# Substitutions in a minibinder against a Tenacibaculum MORN repeat protein

Target, a MORN repeat protein from Tenacibaculum: MRTVFILLFVFSSVNILAQKTTWYDNNWKEVKQTEAVFYVPMPKKVKNGYWIVKFYKNGNRYLEGYSSNSKINNELFEGIVNYYDIHGALSKKVSYKNGIINGPKRTYFKTGELQSLGRFKNGKENGVWKTFYKNGKIKTRGKYKDGEKVGIWKTFYKNVY

Starting binder, 85 residues: MSYKYEVDLKKTESGREFLELTITDDEGNSVVIETNFESDPDDPDIYISPEDESELNEEISVLSEEDQEEVKEKVKKILEKIKNN

The predicted pose of the binder on its target:
Amino acid sequence: MRTVFILLFVFSSVNILAQKTTWYDNNWKEVKQTEAVFYVPMPKKVKNGYWIVKFYKNGNRYLEGYSSNSKINNELFEGIVNYYDIHGALSKKVSYKNGIINGPKRTYFKTGELQSLGRFKNGKENGVWKTFYKNGKIKTRGKYKDGEKVGIWKTFYKNVY
Amino acid sequence: MSYKYEVDLKKTESGREFLELTITDDEGNSVVIETNFESDPDDPDIYISPEDESELNEEISVLSEEDQEEVKEKVKKILEKIKNN
């Protein structure tokens, strides 16, 4: 009679209690993991608020930033929030005040060069806005006031530096 | 260096009208200059501010004097057309 010893590791249910990751579809509605395109780990508590990180399902960051609350999709972002494309490249930096876009915004080409630069005031474009070719030369320049283009806007074509 | 120009009245998708001036050099470089009109909220009259008119005049200064006067006349006619709508 052969005795076979099988080493079985039985994982206790204790490991199930460790995580409060939430899963979201393209509209940021909470869904099952199998239906999700994003996920959000429990926000990390920091000095006076929370560090928020949201991920694409592939594990690359979608955004990260500081919020005074932990309410996913109702955050009160403060300061710079970094956004990334699905391949992990930085796509934009957006400044917030009390959860509203306020201050500098920068966007980047997939290859890392500055694509655009401008400012917001209370959620609306305000002041000088510029876009660039990959070589760093100005493509467009103009001004916004309260979210509306004002004055003269210029766009440069060919041989722009 | 010689320059060509084109002046058009354009609309945004929402229907807001603006002046588009294109200046092209003989090397194929161009600048497109969008001039956004000013208006009173309660008055349909539109205009180009003195500051923007001055900047527009600087931008056309590369054109011949004849072409500069043509641009100014076309801009005047465009503004008259808008006011008469």

The site ran from target Glu148 to Asn159, with Ile152 through Tyr157 forming a strand. The binder's third strand lay alongside it, with backbone hydrogen bonds from Ser30, Val32, Glu34 and the adjoining Asn36 to target Tyr157, Thr155, Trp153 and Gly151, respectively. The binder's first helix met target Ile152 and Lys154.

All structures were computed, so every effect on binding is a prediction rather than a measurement. Each mutant was compared with the parent sequence, meaning the best design up to that point. Substitutions always refer to the binder.

## Mutant 1

The mutant combining glycine 28 to alanine, valine 32 to phenylalanine, isoleucine 33 to leucine and glutamate 34 to glutamine was predicted to bind far more weakly than the parent sequence. It could not be placed reliably on the target. In the parent, Val32 had rested against target Tyr157, Ile33 against Ile152, and Glu34 had formed a salt bridge with Lys149. Glutamine lacks that charge, but no single substitution could be blamed.

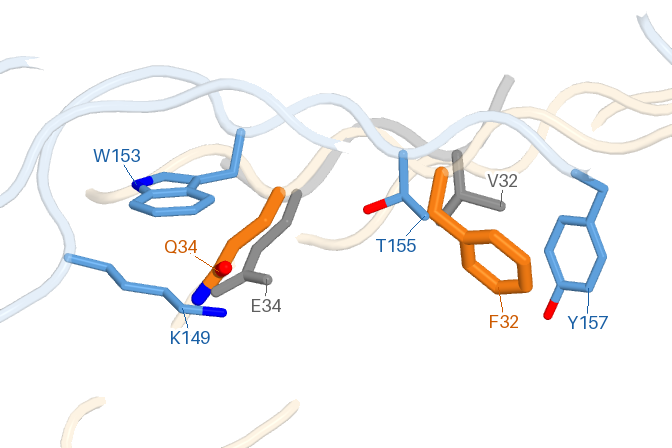
Valine 32 to phenylalanine and glutamate 34 to glutamine, with old side chains gray, new ones orange, and target Lys149, Trp153, Thr155 and Tyr157 blue. These views use one predicted model apiece and draw its polar contacts as dashes; the text follows the consensus of the predictions, so the two can differ.

## Mutant 2

With threonine 35 to valine and asparagine 36 to histidine, predicted recognition of the target improved. Val35 kept the contact with target Ile152, replacing a hydroxyl with a methyl that plausibly suited this nonpolar neighbor. His36 preserved the backbone pairing with Gly151 and gave up asparagine's side-chain hydrogen bond, while its ring reached Trp153. Elsewhere, binder Ile33 drew away from Ile152, and Arg16 gained a salt bridge to target Glu148 and a hydrogen bond to the Lys149 backbone. The pair was carried forward.

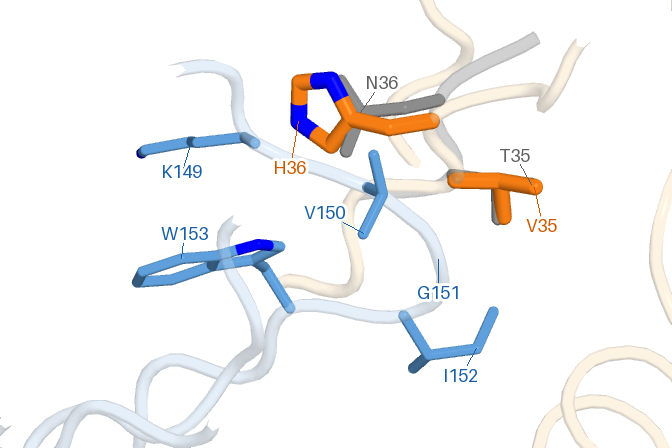
Threonine 35 to valine and asparagine 36 to histidine beside target Lys149 through Trp153.

## Mutant 3

For threonine 12 to serine, aspartate 43 to alanine, serine 54 to lysine and asparagine 85 to glutamine, modeled binding improved. None of these positions had held a steady target contact, and afterward only Ser12 grazed target Glu148. Nearby, binder Ser14 gained a hydrogen bond to Glu148. That bond may have helped, though which substitution mattered was unresolved. This mutant became the parent sequence.

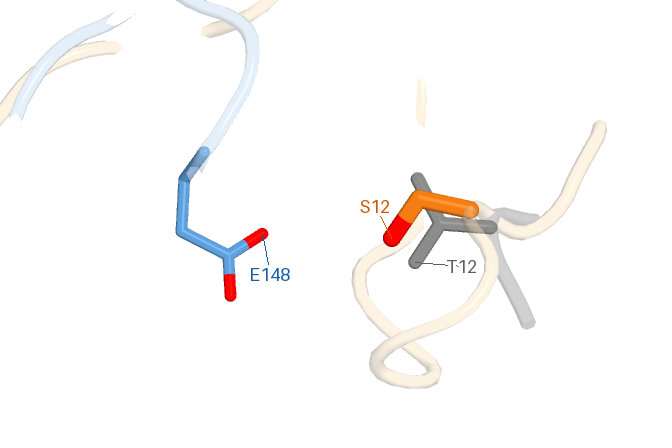
Threonine 12 to serine near target Glu148.

## Mutant 4

The binder was altered by arginine 16 to methionine, glutamate 27 to glutamine, glutamate 34 to leucine and glutamate 38 to glutamine. Its predicted grip loosened greatly. Met16 lost arginine's bonds to target Glu148 and Lys149. Leu34 still lay against Trp153 but could not form the Lys149 salt bridge. Gln27 lost a hydrogen bond to Asn159, Gln38 lost only marginal contacts, and binder Ser14 released Glu148. Removing complementary charges was a likely cause.

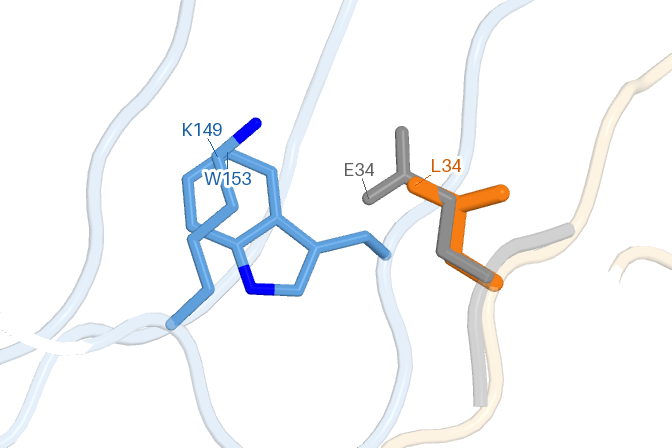
Glutamate 34 to leucine beside target Lys149 and Trp153.

## Mutant 5

I read glutamate 20 to lysine with glutamate 59 to aspartate as about neutral for predicted binding. Position 20 stayed out of the interface, and the shorter Asp59 retained the salt bridge to target Lys154, so the chemistry there was largely preserved. The parent sequence was kept.

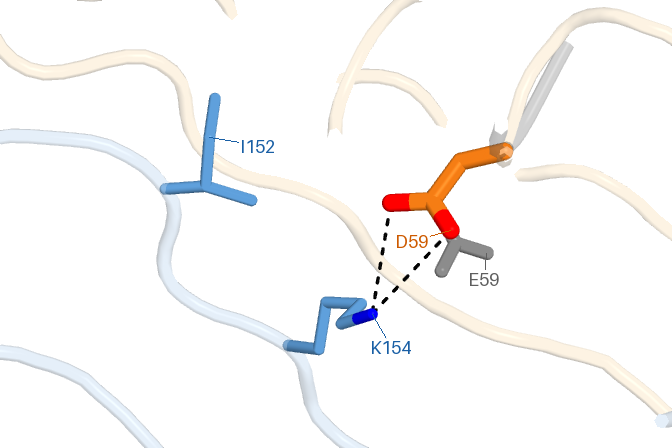
Glutamate 59 to aspartate near target Ile152 and Lys154.

## Mutant 6

The mutant carrying leucine 9 to isoleucine, valine 35 to threonine, histidine 36 to asparagine and isoleucine 46 to alanine was a weaker predicted binder than the parent sequence. Positions 9 and 46 had no lasting target contact before or after. Thr35 still met target Ile152, while Asn36 recovered its side-chain bond to Gly151 but lost Trp153. Undoing mutant 2 probably contributed, although effects on the binder's own fold could not be excluded.

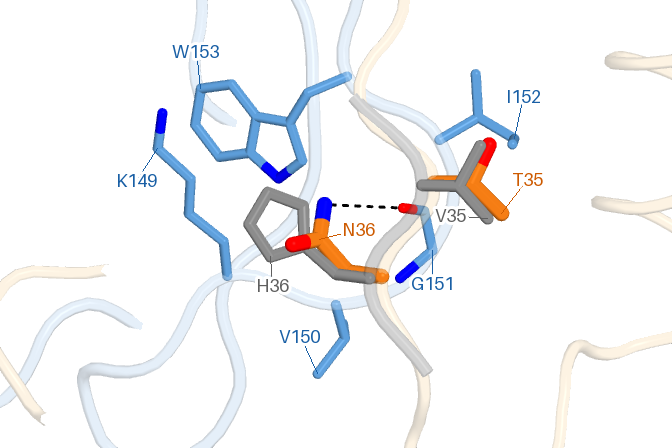
Valine 35 to threonine and histidine 36 to asparagine beside target Lys149 through Trp153.

## Mutant 7

When valine 31 to serine and glutamate 34 to lysine were made, predicted recognition deteriorated sharply. Ser31 only skimmed target Phe156, where valine had offered a nonpolar surface. Lys34 kept its backbone pairing but lost the Lys149 salt bridge and the side-chain contact with Trp153, perhaps through repulsion between the lysines. Binder Ser14 and Glu55 also lost their bonds to target Glu148 and Lys154, respectively.

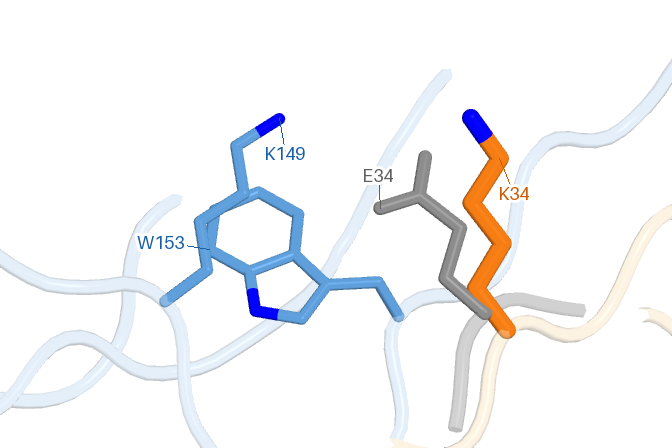
Glutamate 34 to lysine beside target Lys149 and Trp153.

## Mutant 8

As for arginine 16 to serine with asparagine 29 to tryptophan, modeled binding suffered badly. Ser16 no longer engaged target Glu148 or Lys149. Trp29 lay against Tyr157 and Lys158 but forfeited asparagine's bond to the Asn159 backbone. New hydrogen bonds from binder Gly28 and Ser30 to Asn159 evidently did not compensate. Together with mutant 4, this suggested that the long, positive Arg16 mattered.

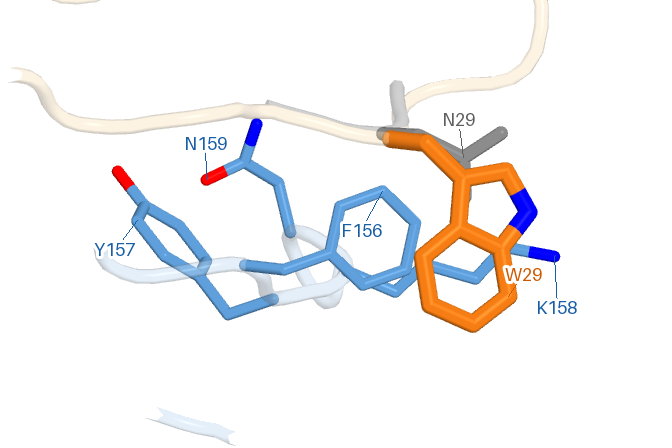
Asparagine 29 to tryptophan beside target Phe156 through Asn159.

## Mutant 9

The binder received serine 14 to histidine, valine 31 to leucine, glutamate 34 to methionine and glutamate 55 to tryptophan. Its computed hold on the target became much looser. Leu31, Met34 and Trp55 all made close contacts, with target Phe156, Trp153 and Ile152 among their partners. However, His14 lost the hydrogen bond to Glu148, Met34 the salt bridge to Lys149, and Trp55 the one to Lys154. Nonpolar bulk seemed a poor exchange for these polar interactions.

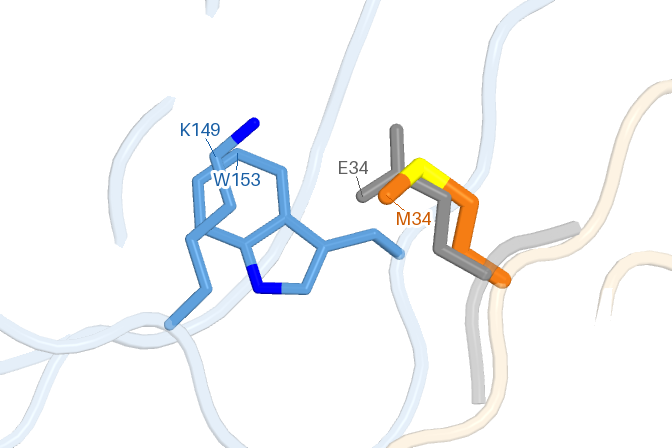
Glutamate 34 to methionine beside target Lys149 and Trp153.

## Mutant 10

In my reading, valine 32 to phenylalanine with glutamate 55 to valine was a large loss for predicted binding. Phe32 kept the backbone pairing with target Thr155 and the contact with Tyr157. Val55 still touched Ile152 but could not neutralize Lys154. The missing salt bridge was the visible change, though the larger ring might also have fitted poorly.

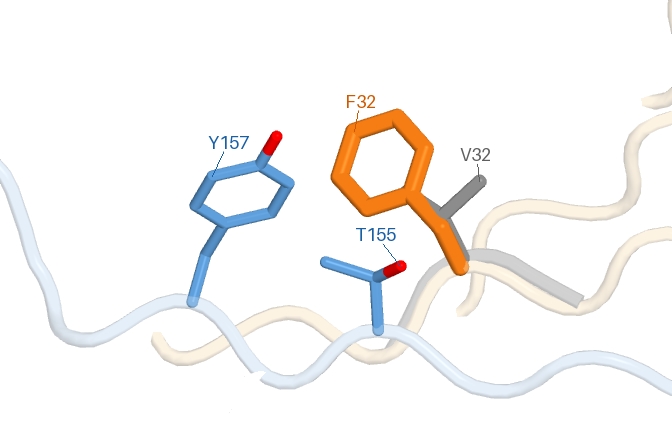
Valine 32 to phenylalanine beside target Thr155 and Tyr157.

## Mutant 11

The mutant with valine 32 to serine and glutamate 55 to methionine was predicted to be a much weaker binder than the parent sequence. Ser32 still met target Thr155 and Tyr157, and Met55 retained Ile152 without the Lys154 salt bridge. Serine is more polar than valine and favors strands less, which may have added to the cost.

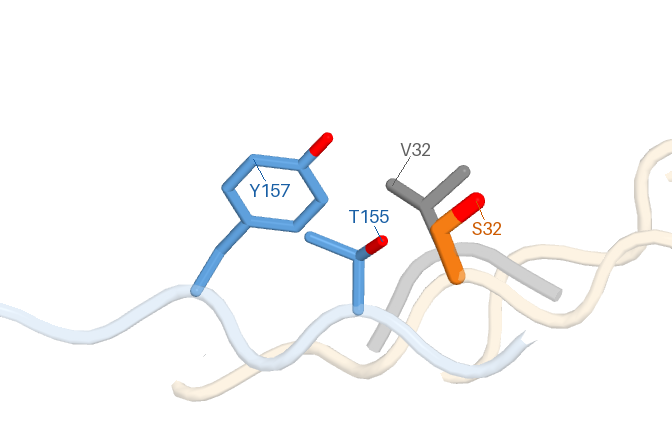
Valine 32 to serine beside target Thr155 and Tyr157.

## Mutant 12

Given valine 32 to alanine and glutamate 55 to alanine, predicted recognition deteriorated. Ala32 kept its backbone pairing but lost target Tyr157, while Ala55 lost the Lys154 salt bridge and scarcely reached Ile152. The decline was milder than in mutants 10 and 11 despite these sparser contacts, a difference the contacts did not explain.

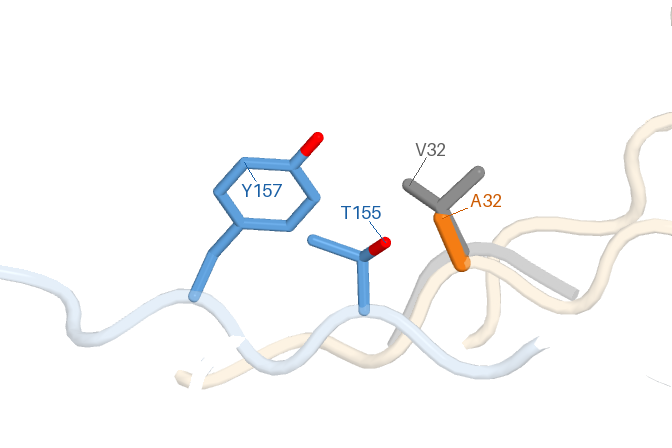
Valine 32 to alanine beside target Thr155 and Tyr157.

## Mutant 13

In the case of valine 35 to threonine with histidine 36 to asparagine, modeled binding suffered. Thr35 stayed against target Ile152, Asn36 again traded the Trp153 contact for a hydrogen bond to Gly151, and binder Ser14 released Glu148. This reversal of mutant 2 confirmed the preference for Val35 and His36 as a pair, without separating them. It also showed that mutant 6's other substitutions were not needed for a decline.

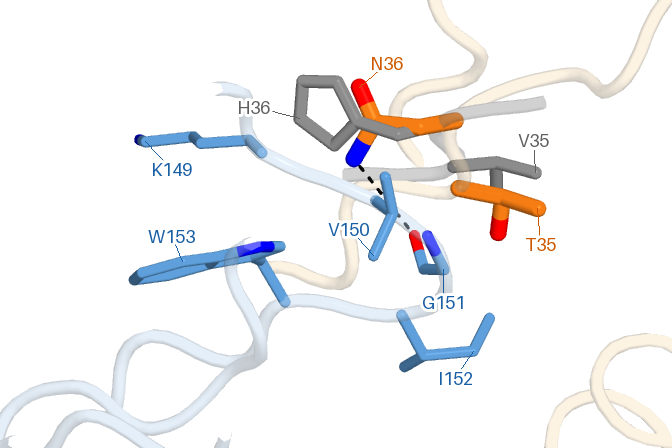
Valine 35 to threonine and histidine 36 to asparagine beside target Lys149 through Trp153.

## Mutant 14

The binder was changed by serine 14 to valine, histidine 36 to asparagine, glutamate 55 to glutamine and glutamate 59 to aspartate. Its predicted grip slackened greatly. The binder shifted position, and none of the substituted residues kept a steady target contact. Asn36 and Asp59 had each stayed engaged in earlier mutants, so removing the Ser14 hydroxyl and the Glu55 charge alongside them may have tipped the balance.

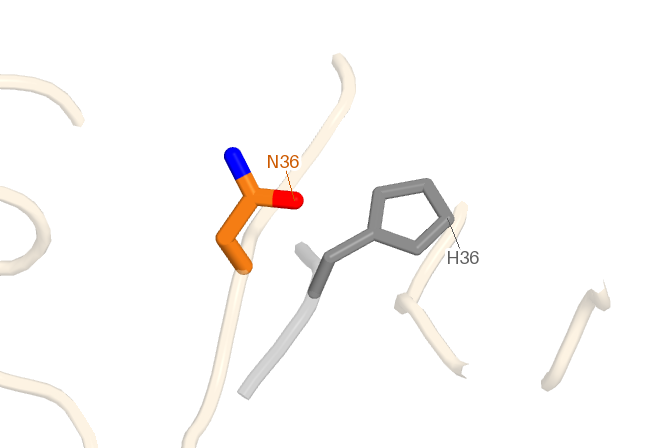
Histidine 36 to asparagine, with the parent binder laid onto the new pose and no target residue near enough to draw.

## Mutant 15

I judged isoleucine 33 to tryptophan with glutamate 34 to asparagine a heavy loss for predicted binding. No dependable bound arrangement emerged. Ile33 had only brushed target Ile152 through Lys154, and tryptophan might have crowded that space. Asparagine also lacked the charge and length with which Glu34 had engaged Lys149.

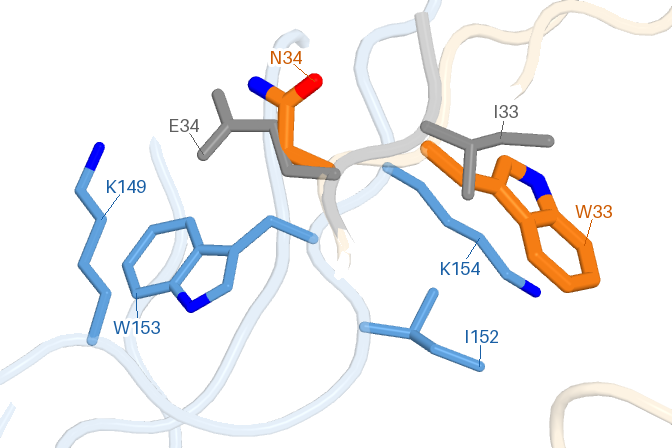
Isoleucine 33 to tryptophan and glutamate 34 to asparagine near target Lys149, Ile152, Trp153 and Lys154.

## Mutant 16

The mutant pairing glutamate 34 to lysine with glutamate 38 to isoleucine was a far weaker predicted binder than the parent sequence. Lys34 again retained only its backbone pairing with target Trp153, and binder Ser14 lost Glu148. Because Glu38 had made just fleeting contact with Val150 and Gly151, the charge reversal beside Lys149 seemed the likelier cause.

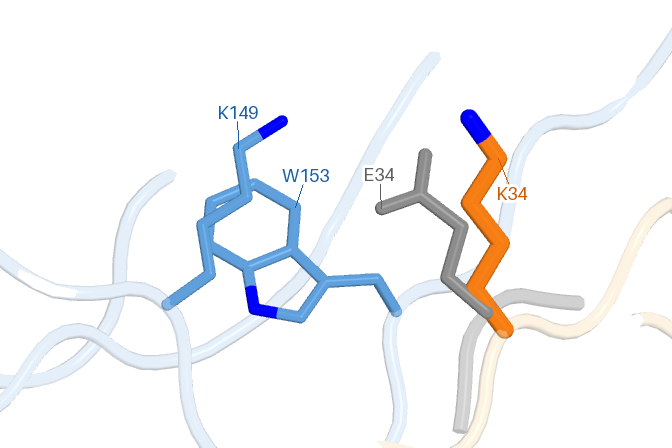
Glutamate 34 to lysine beside target Lys149 and Trp153.

## Mutant 17

With isoleucine 33 to tyrosine and glutamate 59 to tyrosine, predicted recognition continued about unaltered. Both rings settled against target Ile152 and Lys154, while the salt bridges from binder positions 55 and 59 disappeared. Aromatic contact with isoleucine and lysine's hydrocarbon stem may have offset that loss, so these salt bridges did not appear indispensable. The parent sequence was retained.

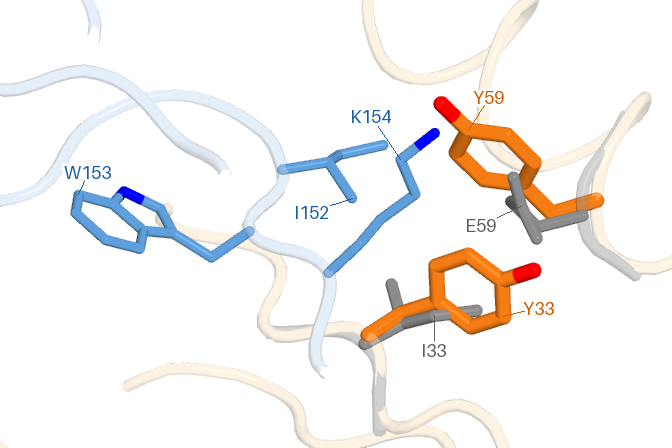
Isoleucine 33 to tyrosine and glutamate 59 to tyrosine beside target Ile152, Trp153 and Lys154.

## Mutant 18

For glutamate 34 to serine, histidine 36 to aspartate, glutamate 55 to alanine and glutamate 59 to phenylalanine, modeled binding suffered severely. The binder could not be positioned with any certainty. The substitutions removed the acidic partners of target Lys149 and Lys154 along with the ring that had met Trp153, probably too much to lose at once.

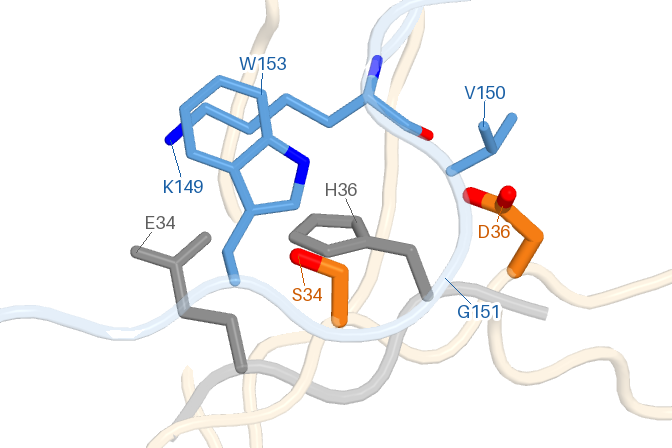
Glutamate 34 to serine and histidine 36 to aspartate, laid onto the parent's pose beside target Lys149, Val150, Gly151 and Trp153.

## What the target favored

Mutant 3, which included the substitutions of mutant 2, was the best design overall. It had a confidently modeled interface and was predicted to bind better than the starting binder.

Final sequence: MSYKYEVDLKKSESGREFLELTITDDEGNSVVIEVHFESDPDAPDIYISPEDEKELNEEISVLSEEDQEEVKEKVKKILEKIKNQ

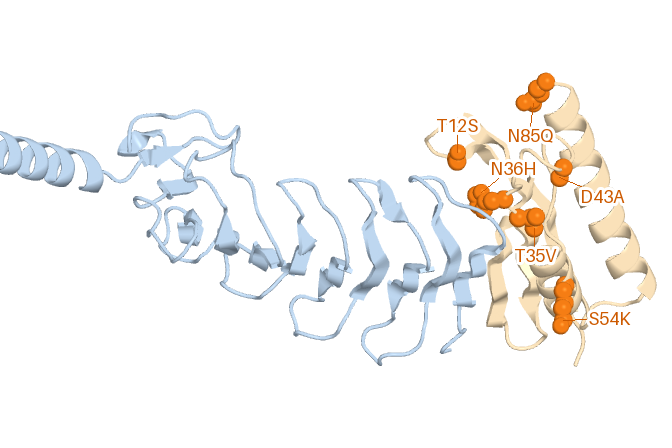
The final complex, with the target pale blue, the binder pale orange and side chains that differ from the start as orange spheres.

The predictions favored a binder strand paired with the target backbone through positions 30, 32, 34 and 36. Along it, they favored compact nonpolar valines at 31, 32 and 35, facing target Phe156, Tyr157 and Ile152, with a histidine ring at 36 reaching Trp153. Binder Glu27 and Asn29 held the far end by hydrogen bonds to target Asn159.

Around target Glu148 and Lys149, they favored complementary polar groups: a hydroxyl at binder position 14, arginine at 16 and glutamate at 34. Every mutant that replaced one of these fared much worse, although none was replaced alone.

Target Ile152 and Lys154 allowed more latitude. Position 59 accepted aspartate, or tyrosine together with Tyr33, without a predicted gain. Glu55 was best retained, since every mutant replacing it declined, even though its salt bridge could be lost when those tyrosines were present.

The predictions argued against a positive or neutral residue at 34, against shortening or neutralizing Arg16, against reverting Val35 and His36 together, and against stripping several polar contacts at once.